# Fitting a minibinder to a bacterial HU protein

The binder covers a mostly helical surface, where two helices and the turn between them present small and hydrophobic side chains among charged ones. That surface belongs to an HU family DNA-binding protein from the Streptomyces violaceusniger group.

Target sequence: MTTRRQMTAQIAEHAGLSRAQAAAALDALQELVTQSIERGDDVQLKGFGTFRPAHRAARMGRNPHTGQPVEIAATVSMRFKPSRALTERLSGSTAPDAA

Starting binder, 83 residues: SRRLSREEIEELLRKLAFSRSLAEAMIEIARLMPERRRAARAIARRNIRVAKERIRLLEENGLGDDPDVREARRRIREVEREQ

Backbone model:
């Protein structure tokens, strides 16, 4: 699993940024996507994919102390749909059956 | 100019594609998020400067006409005009 610290270091290396700039770029992207989704807007990164608002229906959970049902309210969340370019790249780039 | 191995060339090409996408994303952030505009533009400028250095290395190693290098040069000019 790649941690945020590791991802920041890789972004800095790949993009030729300081670690502070890489962290700021990642923070800015997360905030842009978050704000856009909260407004109900899509965020498209061409060649990569699209972040979209997703509605989660209300559902029942349970109180861990009492075991009683607790209603979890409907919320807005997010989904990611890869572009065709990304899907094609991933399909063409790996051959895990070579044992 | 130093002669690069196949692996070094492939790594530079991957990094060049990454830099191109990052700069474009930062320009969009600068347009849409006034409070982050200055930082986003600074990040884009540094990313572009590094991308230009990588293009120069690839050109010195005979890859000036490589489709990815040509596309990166084109995209960088577009980003710079928008700043």
């Amino acid at each position: 699993m790649t941690t945020r610290r590791q991802m920041t270091a890789q972004i800095a290396e790949h993009a030729g940024l300081s670690r502070a700039q890489a962290a700021a770029a990642l923070d800015a992207l997360q905030e842009l996507v978050t704000q856009s989704i909260e407004r109900g807007d899509d965020v498209q990164l061409k060649g990569f994919g699209t972040f979209r608002p997703a509605h989660r229906a209300a559902r029942m959970g349970r109180n861990p102390h009492t075991g009683q049902p607790v209603e979890i309210a409907a919320t807005v969340s997010m989904r990611f749909k890869p572009s065709r370019a990304l899907t094609e790249r991933l399909s063409g780039s790996t051959a895990p059956d070579a044992a | 100019s130093r002669r690069l191995s196949r692996e070094e060339i492939e790594e530079l090409l991957r990094k060049l594609a990454f830099s191109r996408s990052l700069a474009e994303a930062m320009i969009e952030i600068a347009r849409l998020m006034p409070e982050r505009r200055r930082a986003a533009r600074a990040i884009a400028r540094r990313n572009i400067r590094v991308a230009k250095e990588r293009i120069r290395l690839l050109e010195e190693n005979g890859l000036g006409d490589d489709p990815d290098v040509r596309e990166a040069r084109r995209r960088i000019r577009e980003v710079e005009r928008e700043q």

All structures and binding effects described here come from computation, and none has been measured. Each step mutates the parent sequence, the best design so far, which stays in place unless a variant ranks higher. Residues belong to the binder unless assigned to the target.

## The first helix and its neighbours

What does Lys15His/Ile29Leu/Met33Ile do? It is predicted to weaken binding greatly. In the parent, Lys15 forms a salt bridge with target Glu13, while Ile29 and Met33 both rest against target Leu32. The variant cannot be placed reliably, but a mostly uncharged histidine would be a poor salt-bridge partner.

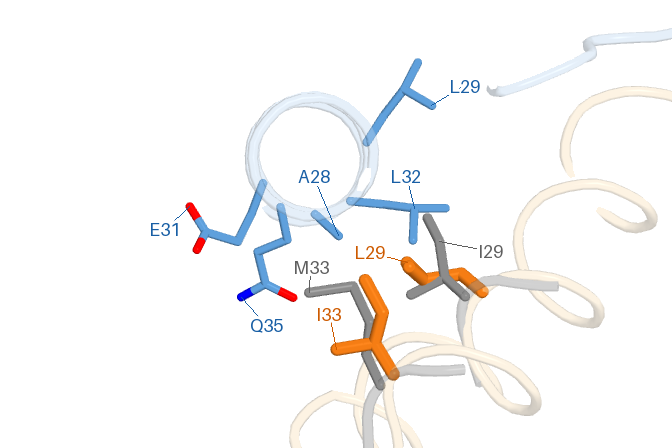
Met33Ile and Ile29Leu overlaid on the parent pose near target Ala28, Leu29, Glu31 and Leu32, with old side chains gray, new ones orange and target residues blue. In every panel, a dashed line is a polar contact in that particular model; a bond that most other predictions lack is treated as absent in the text.

How does Glu35Gly/Val50Thr fare? It ranks far lower, and its position on the target is uncertain. The original Glu35 only grazes target Gln35, and Val50 covers target Gly16. Glycine may loosen the binder's second helix, although the two mutations are not separated here.

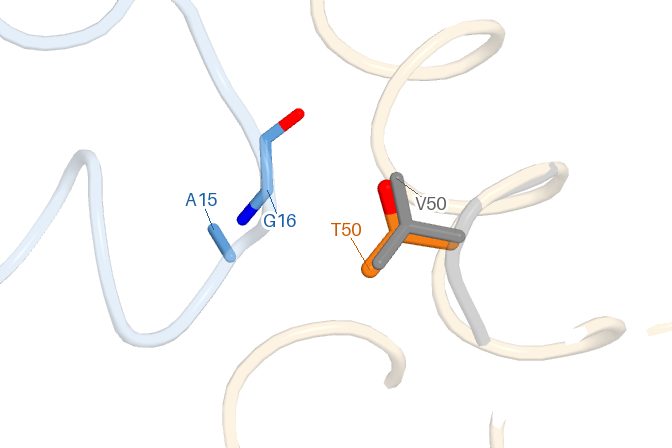
Val50Thr overlaid on the parent pose beside target Ala15 and Gly16.

What about Lys15Arg/Ser19Glu? Predicted affinity decreases sharply, and no dependable complex emerges. Arginine keeps the positive charge, but glutamate replaces a small serine at the edge of target His14 and Ala15. It may be too large there, or too near target Glu13.

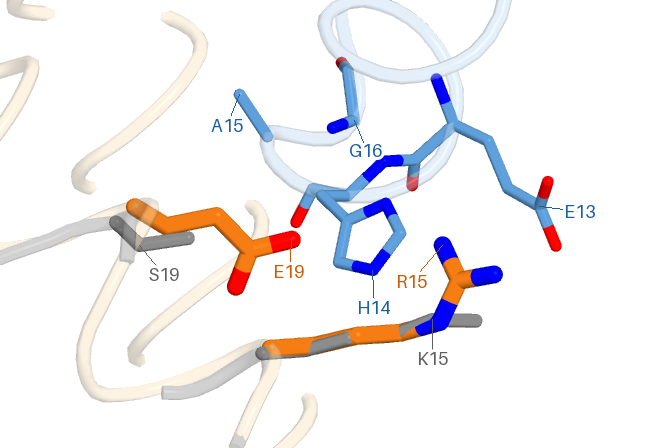
Lys15Arg and Ser19Glu overlaid on the parent pose near target Glu13 through Gly16.

Where does Lys15Thr/Phe18Val/Val50Phe land? It underperforms badly in silico. With no trustworthy pose, we can only reason from the parent: threonine gives up the charge, valine probably cannot span target Ile11, His14 and Ala15 as Phe18 does, and a ring at 50 may crowd target Gly16.

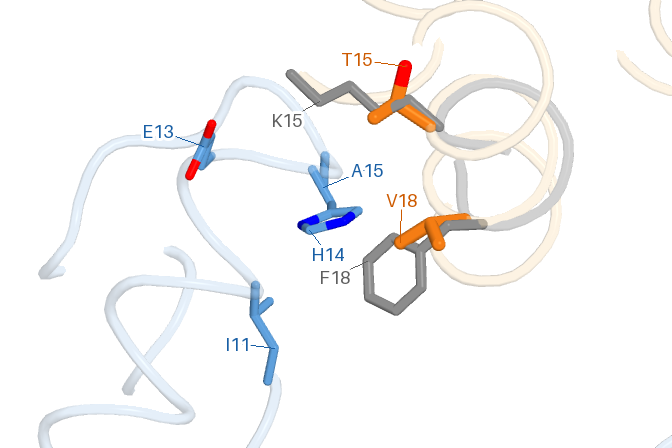
Phe18Val and Lys15Thr overlaid on the parent pose near target Ile11, Glu13, His14 and Ala15.

And Lys15Leu/Ser19Gln/Met26Gln? This step ranks far lower, again without a settled placement. Leucine cannot form the salt bridge, and polar glutamine replaces the methionine lying on target Ala25. Every replacement of Lys15 so far accompanies a steep fall, though none comes alone.

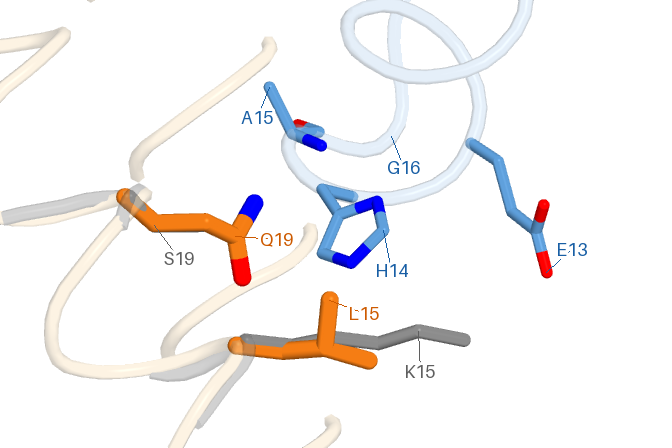
Lys15Leu and Ser19Gln overlaid on the parent pose near target Glu13 through Gly16.

## The target's turn and flanking helices

What follows from Arg46Lys/Asn47Thr/Val50Thr? Predicted affinity increases, and this becomes the parent sequence. Position 46 stays against target Leu17 but trades a hydrogen bond to the backbone of target Gly16 for one to target Gln21. Thr50 takes over from Asn47 in bonding to the backbone of target Ala15. Elsewhere, Ser19 gains a backbone hydrogen bond at target His14, and Leu22 eases off target Leu17.

Shorter polar side chains may fit this turn more closely. Since Val50Thr is accepted here, its earlier result probably reflects Glu35Gly or its different neighbours.

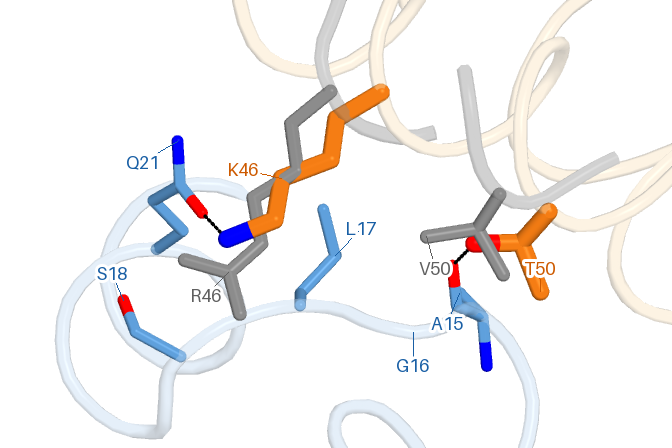
Arg46Lys and Val50Thr beside target Ala15, Gly16, Leu17 and Gln21.

Does Ser21Gly/Ala25Leu/Glu53Arg change anything? It ranks about level, so the parent stays. Ala25 only brushes target Leu45, whereas leucine reaches target Leu29. Positions 21 and 53 make no lasting contact either way. Glycine's cost to the helix might offset the added packing.

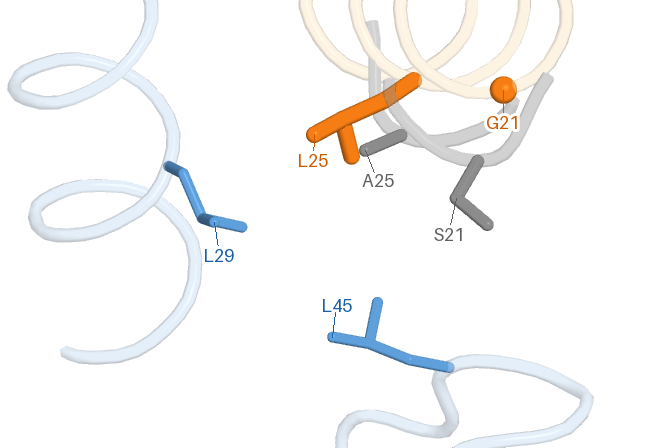
Ala25Leu and Ser21Gly with target Leu29 and Leu45.

How does Glu11Thr/Ser19Ala/Ala25Leu compare? It is predicted to strengthen binding and is carried forward. Threonine removes a negative charge close to target Glu13, and Leu25 again meets target Leu29. Less repulsion and more hydrophobic contact plausibly outweigh losing the hydrogen bond from Ser19.

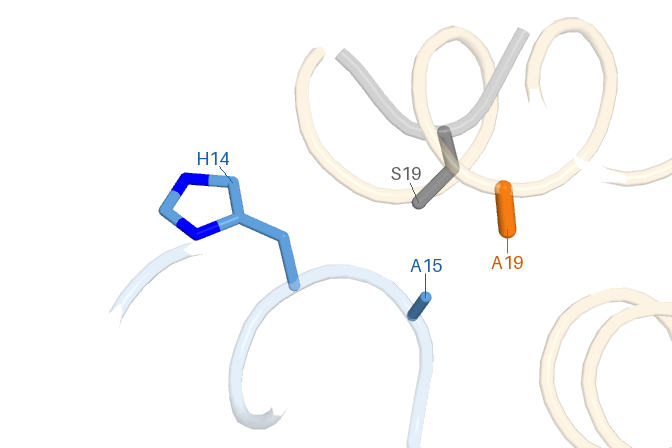
Ser19Ala beside target His14 and Ala15.

What happens with Phe18Met/Glu35Gln/Thr47Val? The variant ranks lower. Met18 keeps target His14 but lets go of target Ile11 and Ala15, suggesting that a flexible chain covers this patch less well than a ring. Val47 gains packing against target Leu17, while position 35 loses its faint contact.

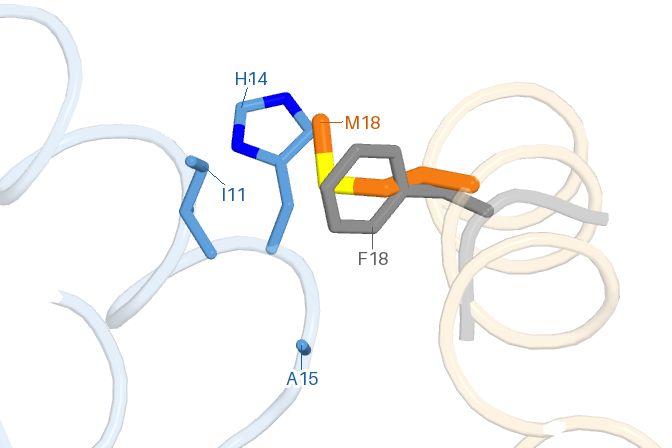
Phe18Met with target Ile11, His14 and Ala15.

And with Phe18Val/Met33Ser/Thr50Val? Predicted affinity decreases. Val18 holds only target His14, Ser33 loses target Glu31, and Val50 lacks the hydroxyl that bonds to target Ala15. Leu22 gains packing, but binder Leu32 and Ile43 lose some. Any of these losses could contribute.

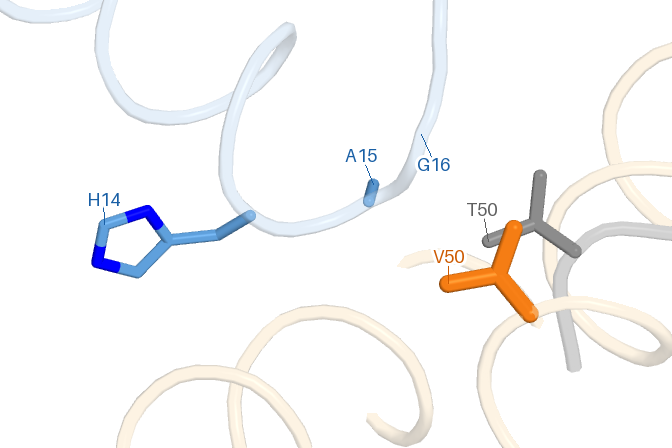
Thr50Val beside target His14, Ala15 and Gly16.

## The binder's second helix and the scaffold behind it

What is the effect of Arg36Met/Ala42Leu? It underperforms severely in silico. Met36 retains target Ala28 and adds target Glu31, while position 42 loses only a glancing touch on target Gln21, so the contacts do not explain the fall. Perhaps arginine's charge matters near the target's acidic Asp27 and Glu31.

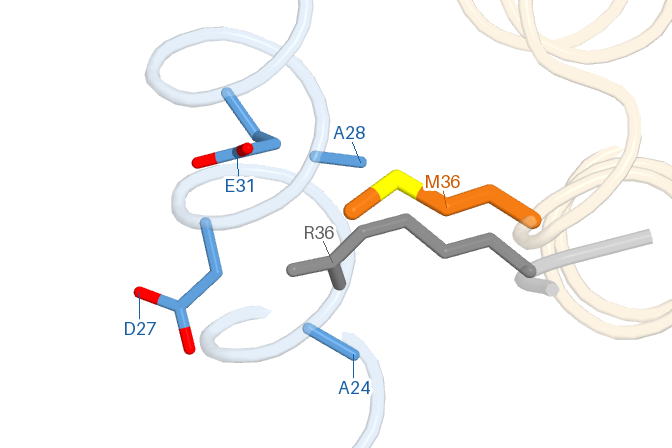
Arg36Met among target Ala24, Asp27, Ala28 and Glu31.

Where does Ala42Ile/Lys46Arg/Arg54Asn rank? Lower than the parent sequence. Arg54 donates hydrogen bonds to the backbone of target Glu13 and His14, which asparagine seems too short to reach. Arg46 returns from target Gln21 to target Gly16, and position 42 remains peripheral.

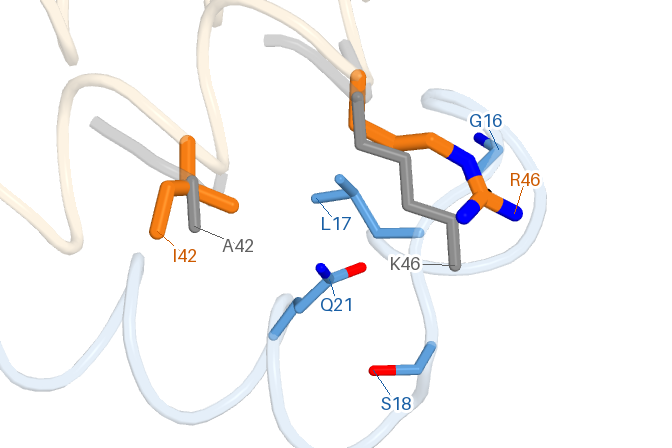
Lys46Arg and Ala42Ile near target Gly16, Leu17 and Gln21.

What should we expect of Leu63Ala/Ala72Ser? It outperforms the parent in silico, and both mutations are kept. Neither position, one in a loop and one in the third helix, holds the target before or after. The contacts offer no explanation, though an effect on the binder's fold is possible.

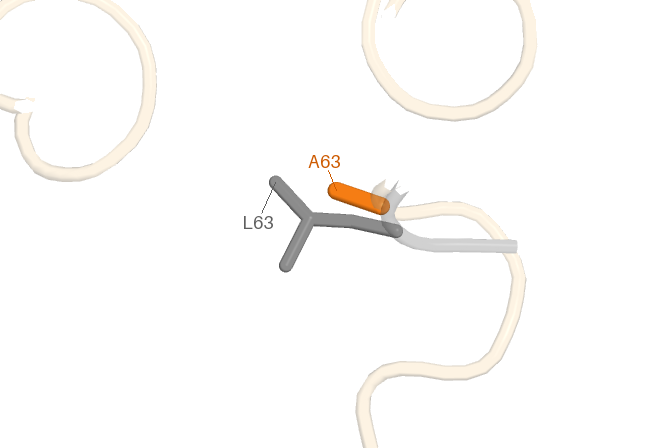
Leu63Ala, with no target residue near enough to draw.

## The middle of the interface

How does Leu22Phe/Ile27Val/Arg41Glu perform? Predicted affinity is essentially unchanged, and the step is set aside. Where leucine only skims the surface, Phe22 settles against target Ile11, Ala15, Leu17 and Ala25. Positions 27 and 41 stay off the target, and Thr50 loses its hydrogen bond. Extra contacts evidently do not guarantee a higher rank.

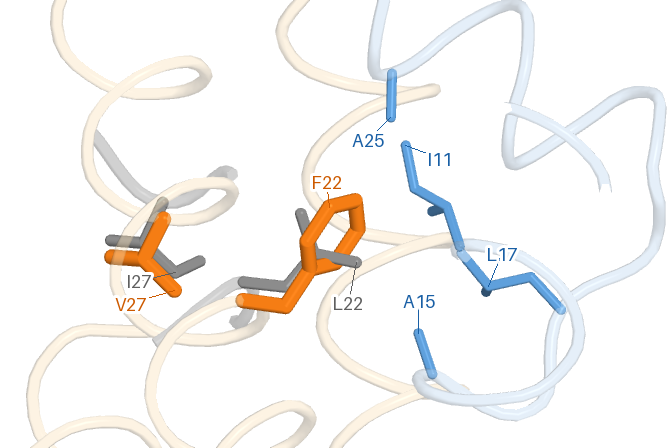
Leu22Phe and Ile27Val with target Ile11, Ala15, Leu17 and Ala25.

What about Leu22Phe/Glu28Met/Ala40Leu? It ranks higher and becomes the parent sequence. Phe22 fills the same patch, and Thr50 again loses its bond. From positions that had no stable contact, Leu40 now presses on target Ala28, and Met28 lightly meets target Leu32, Gln44 and Leu45. Ile29 also gains packing on target Leu29 and Leu32.

The contrast with the previous step points to the ring's companions: these may usefully widen the hydrophobic face, or the earlier pair may have masked a benefit.

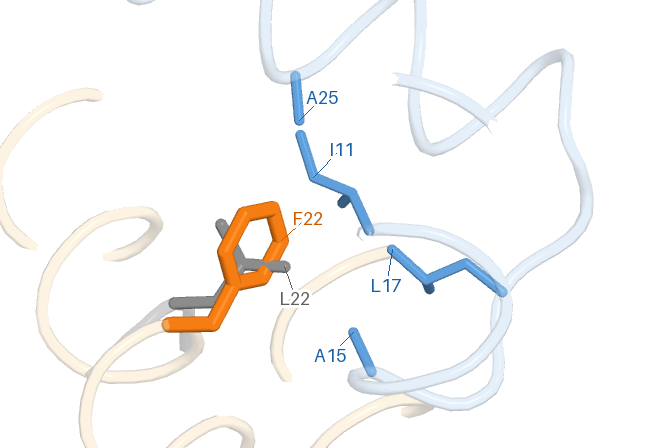
Leu22Phe against target Ile11, Ala15, Leu17 and Ala25.

What comes of Phe22Met/Leu40Val/Arg54Phe? Binding is predicted to weaken greatly. Met22 and Val40 hardly reach their former partners, and phenylalanine cannot supply the hydrogen bonds of Arg54. Thr50 regains its bond, apparently too little to compensate.

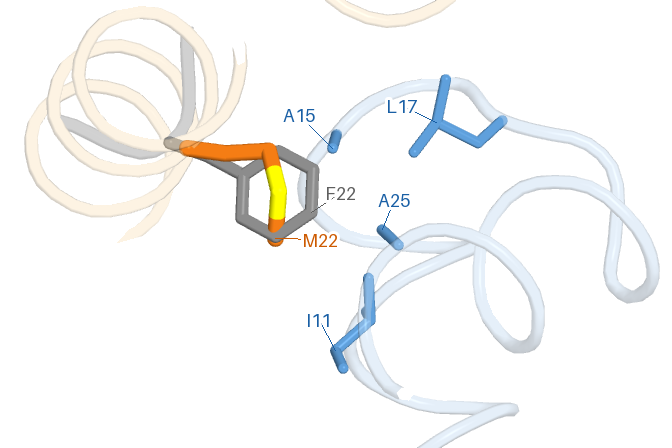
Phe22Met with target Ile11, Ala15, Leu17 and Ala25.

How does Phe18Ile/Thr47Asp turn out? It ranks far lower, with no reliable bound arrangement. In the current parent, Thr47 rests on target Ala15 and hydrogen-bonds to its backbone. Aspartate would bring a charge there without a hydrogen-bond donor, while isoleucine lacks the breadth of Phe18.

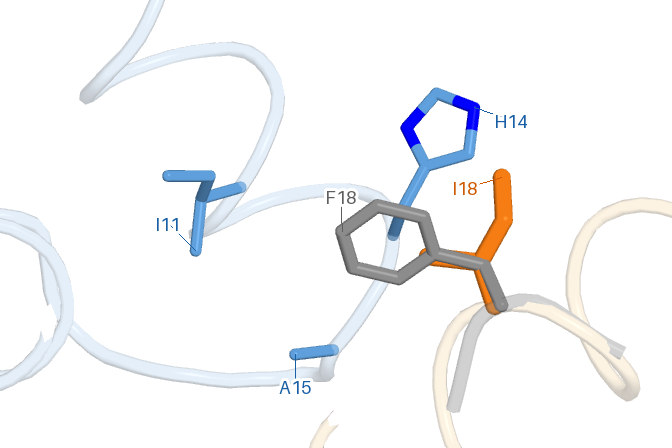
Phe18Ile overlaid on the parent pose near target Ile11, His14 and Ala15.

And Phe18Tyr/Phe22Met/Met33Trp? Predicted affinity decreases steeply. Tyr18 loses target Ala15, the only partner Met22 retains. Trp33 shifts from target Leu32 to target Ala28, which Arg36 no longer touches, so the bulky ring may be displacing its neighbour.

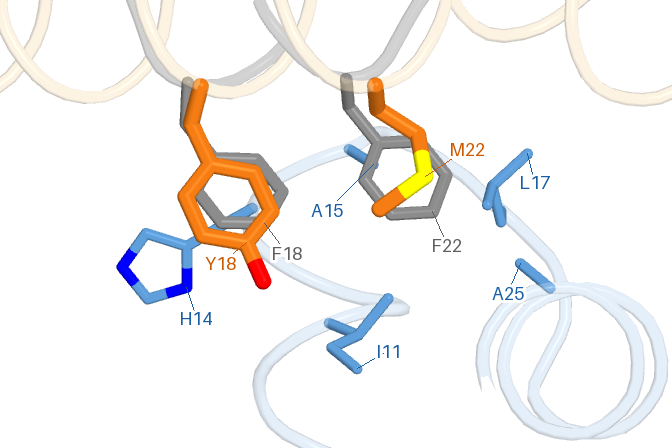
Phe22Met and Phe18Tyr with target Ile11, His14, Ala15, Leu17 and Ala25.

## The interface as a whole

The best design comes from the Leu22Phe/Glu28Met/Ala40Leu step and ranks far higher than the start. It also carries Arg46Lys/Asn47Thr/Val50Thr, Glu11Thr/Ser19Ala/Ala25Leu and Leu63Ala/Ala72Ser.

Final sequence: SRRLSREEIETLLRKLAFARSFAELMIMIARLMPERRRALRAIARKTIRTAKERIRLLEENGAGDDPDVRESRRRIREVEREQ

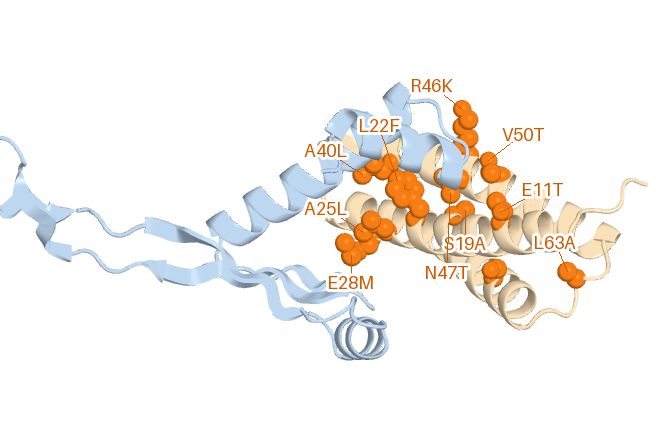
The final complex, with the target pale blue, the binder pale orange and side chains that differ from the start as orange spheres.

So what does this target want? Because mutations come in groups, each preference is an inference. The predictions favor a broad hydrophobic face: phenylalanines at 18 and 22 over target Ile11 and Ala15, then aliphatic side chains or methionine at 25, 26, 29, 32, 33, 40 and 43 along the target's second helix.

Around that face, they favor Lys15 opposite target Glu13, Arg36 over target Ala28 and Lys46 beside target Gln21. At the turn, they favor compact threonines at 47 and 50, with the long Arg54 reaching the target's backbone. They disfavor acidic residues near target Glu13 or the turn, replacements for Phe18, methionine at 22, and giving up the positive side chains at 15, 36 and 54.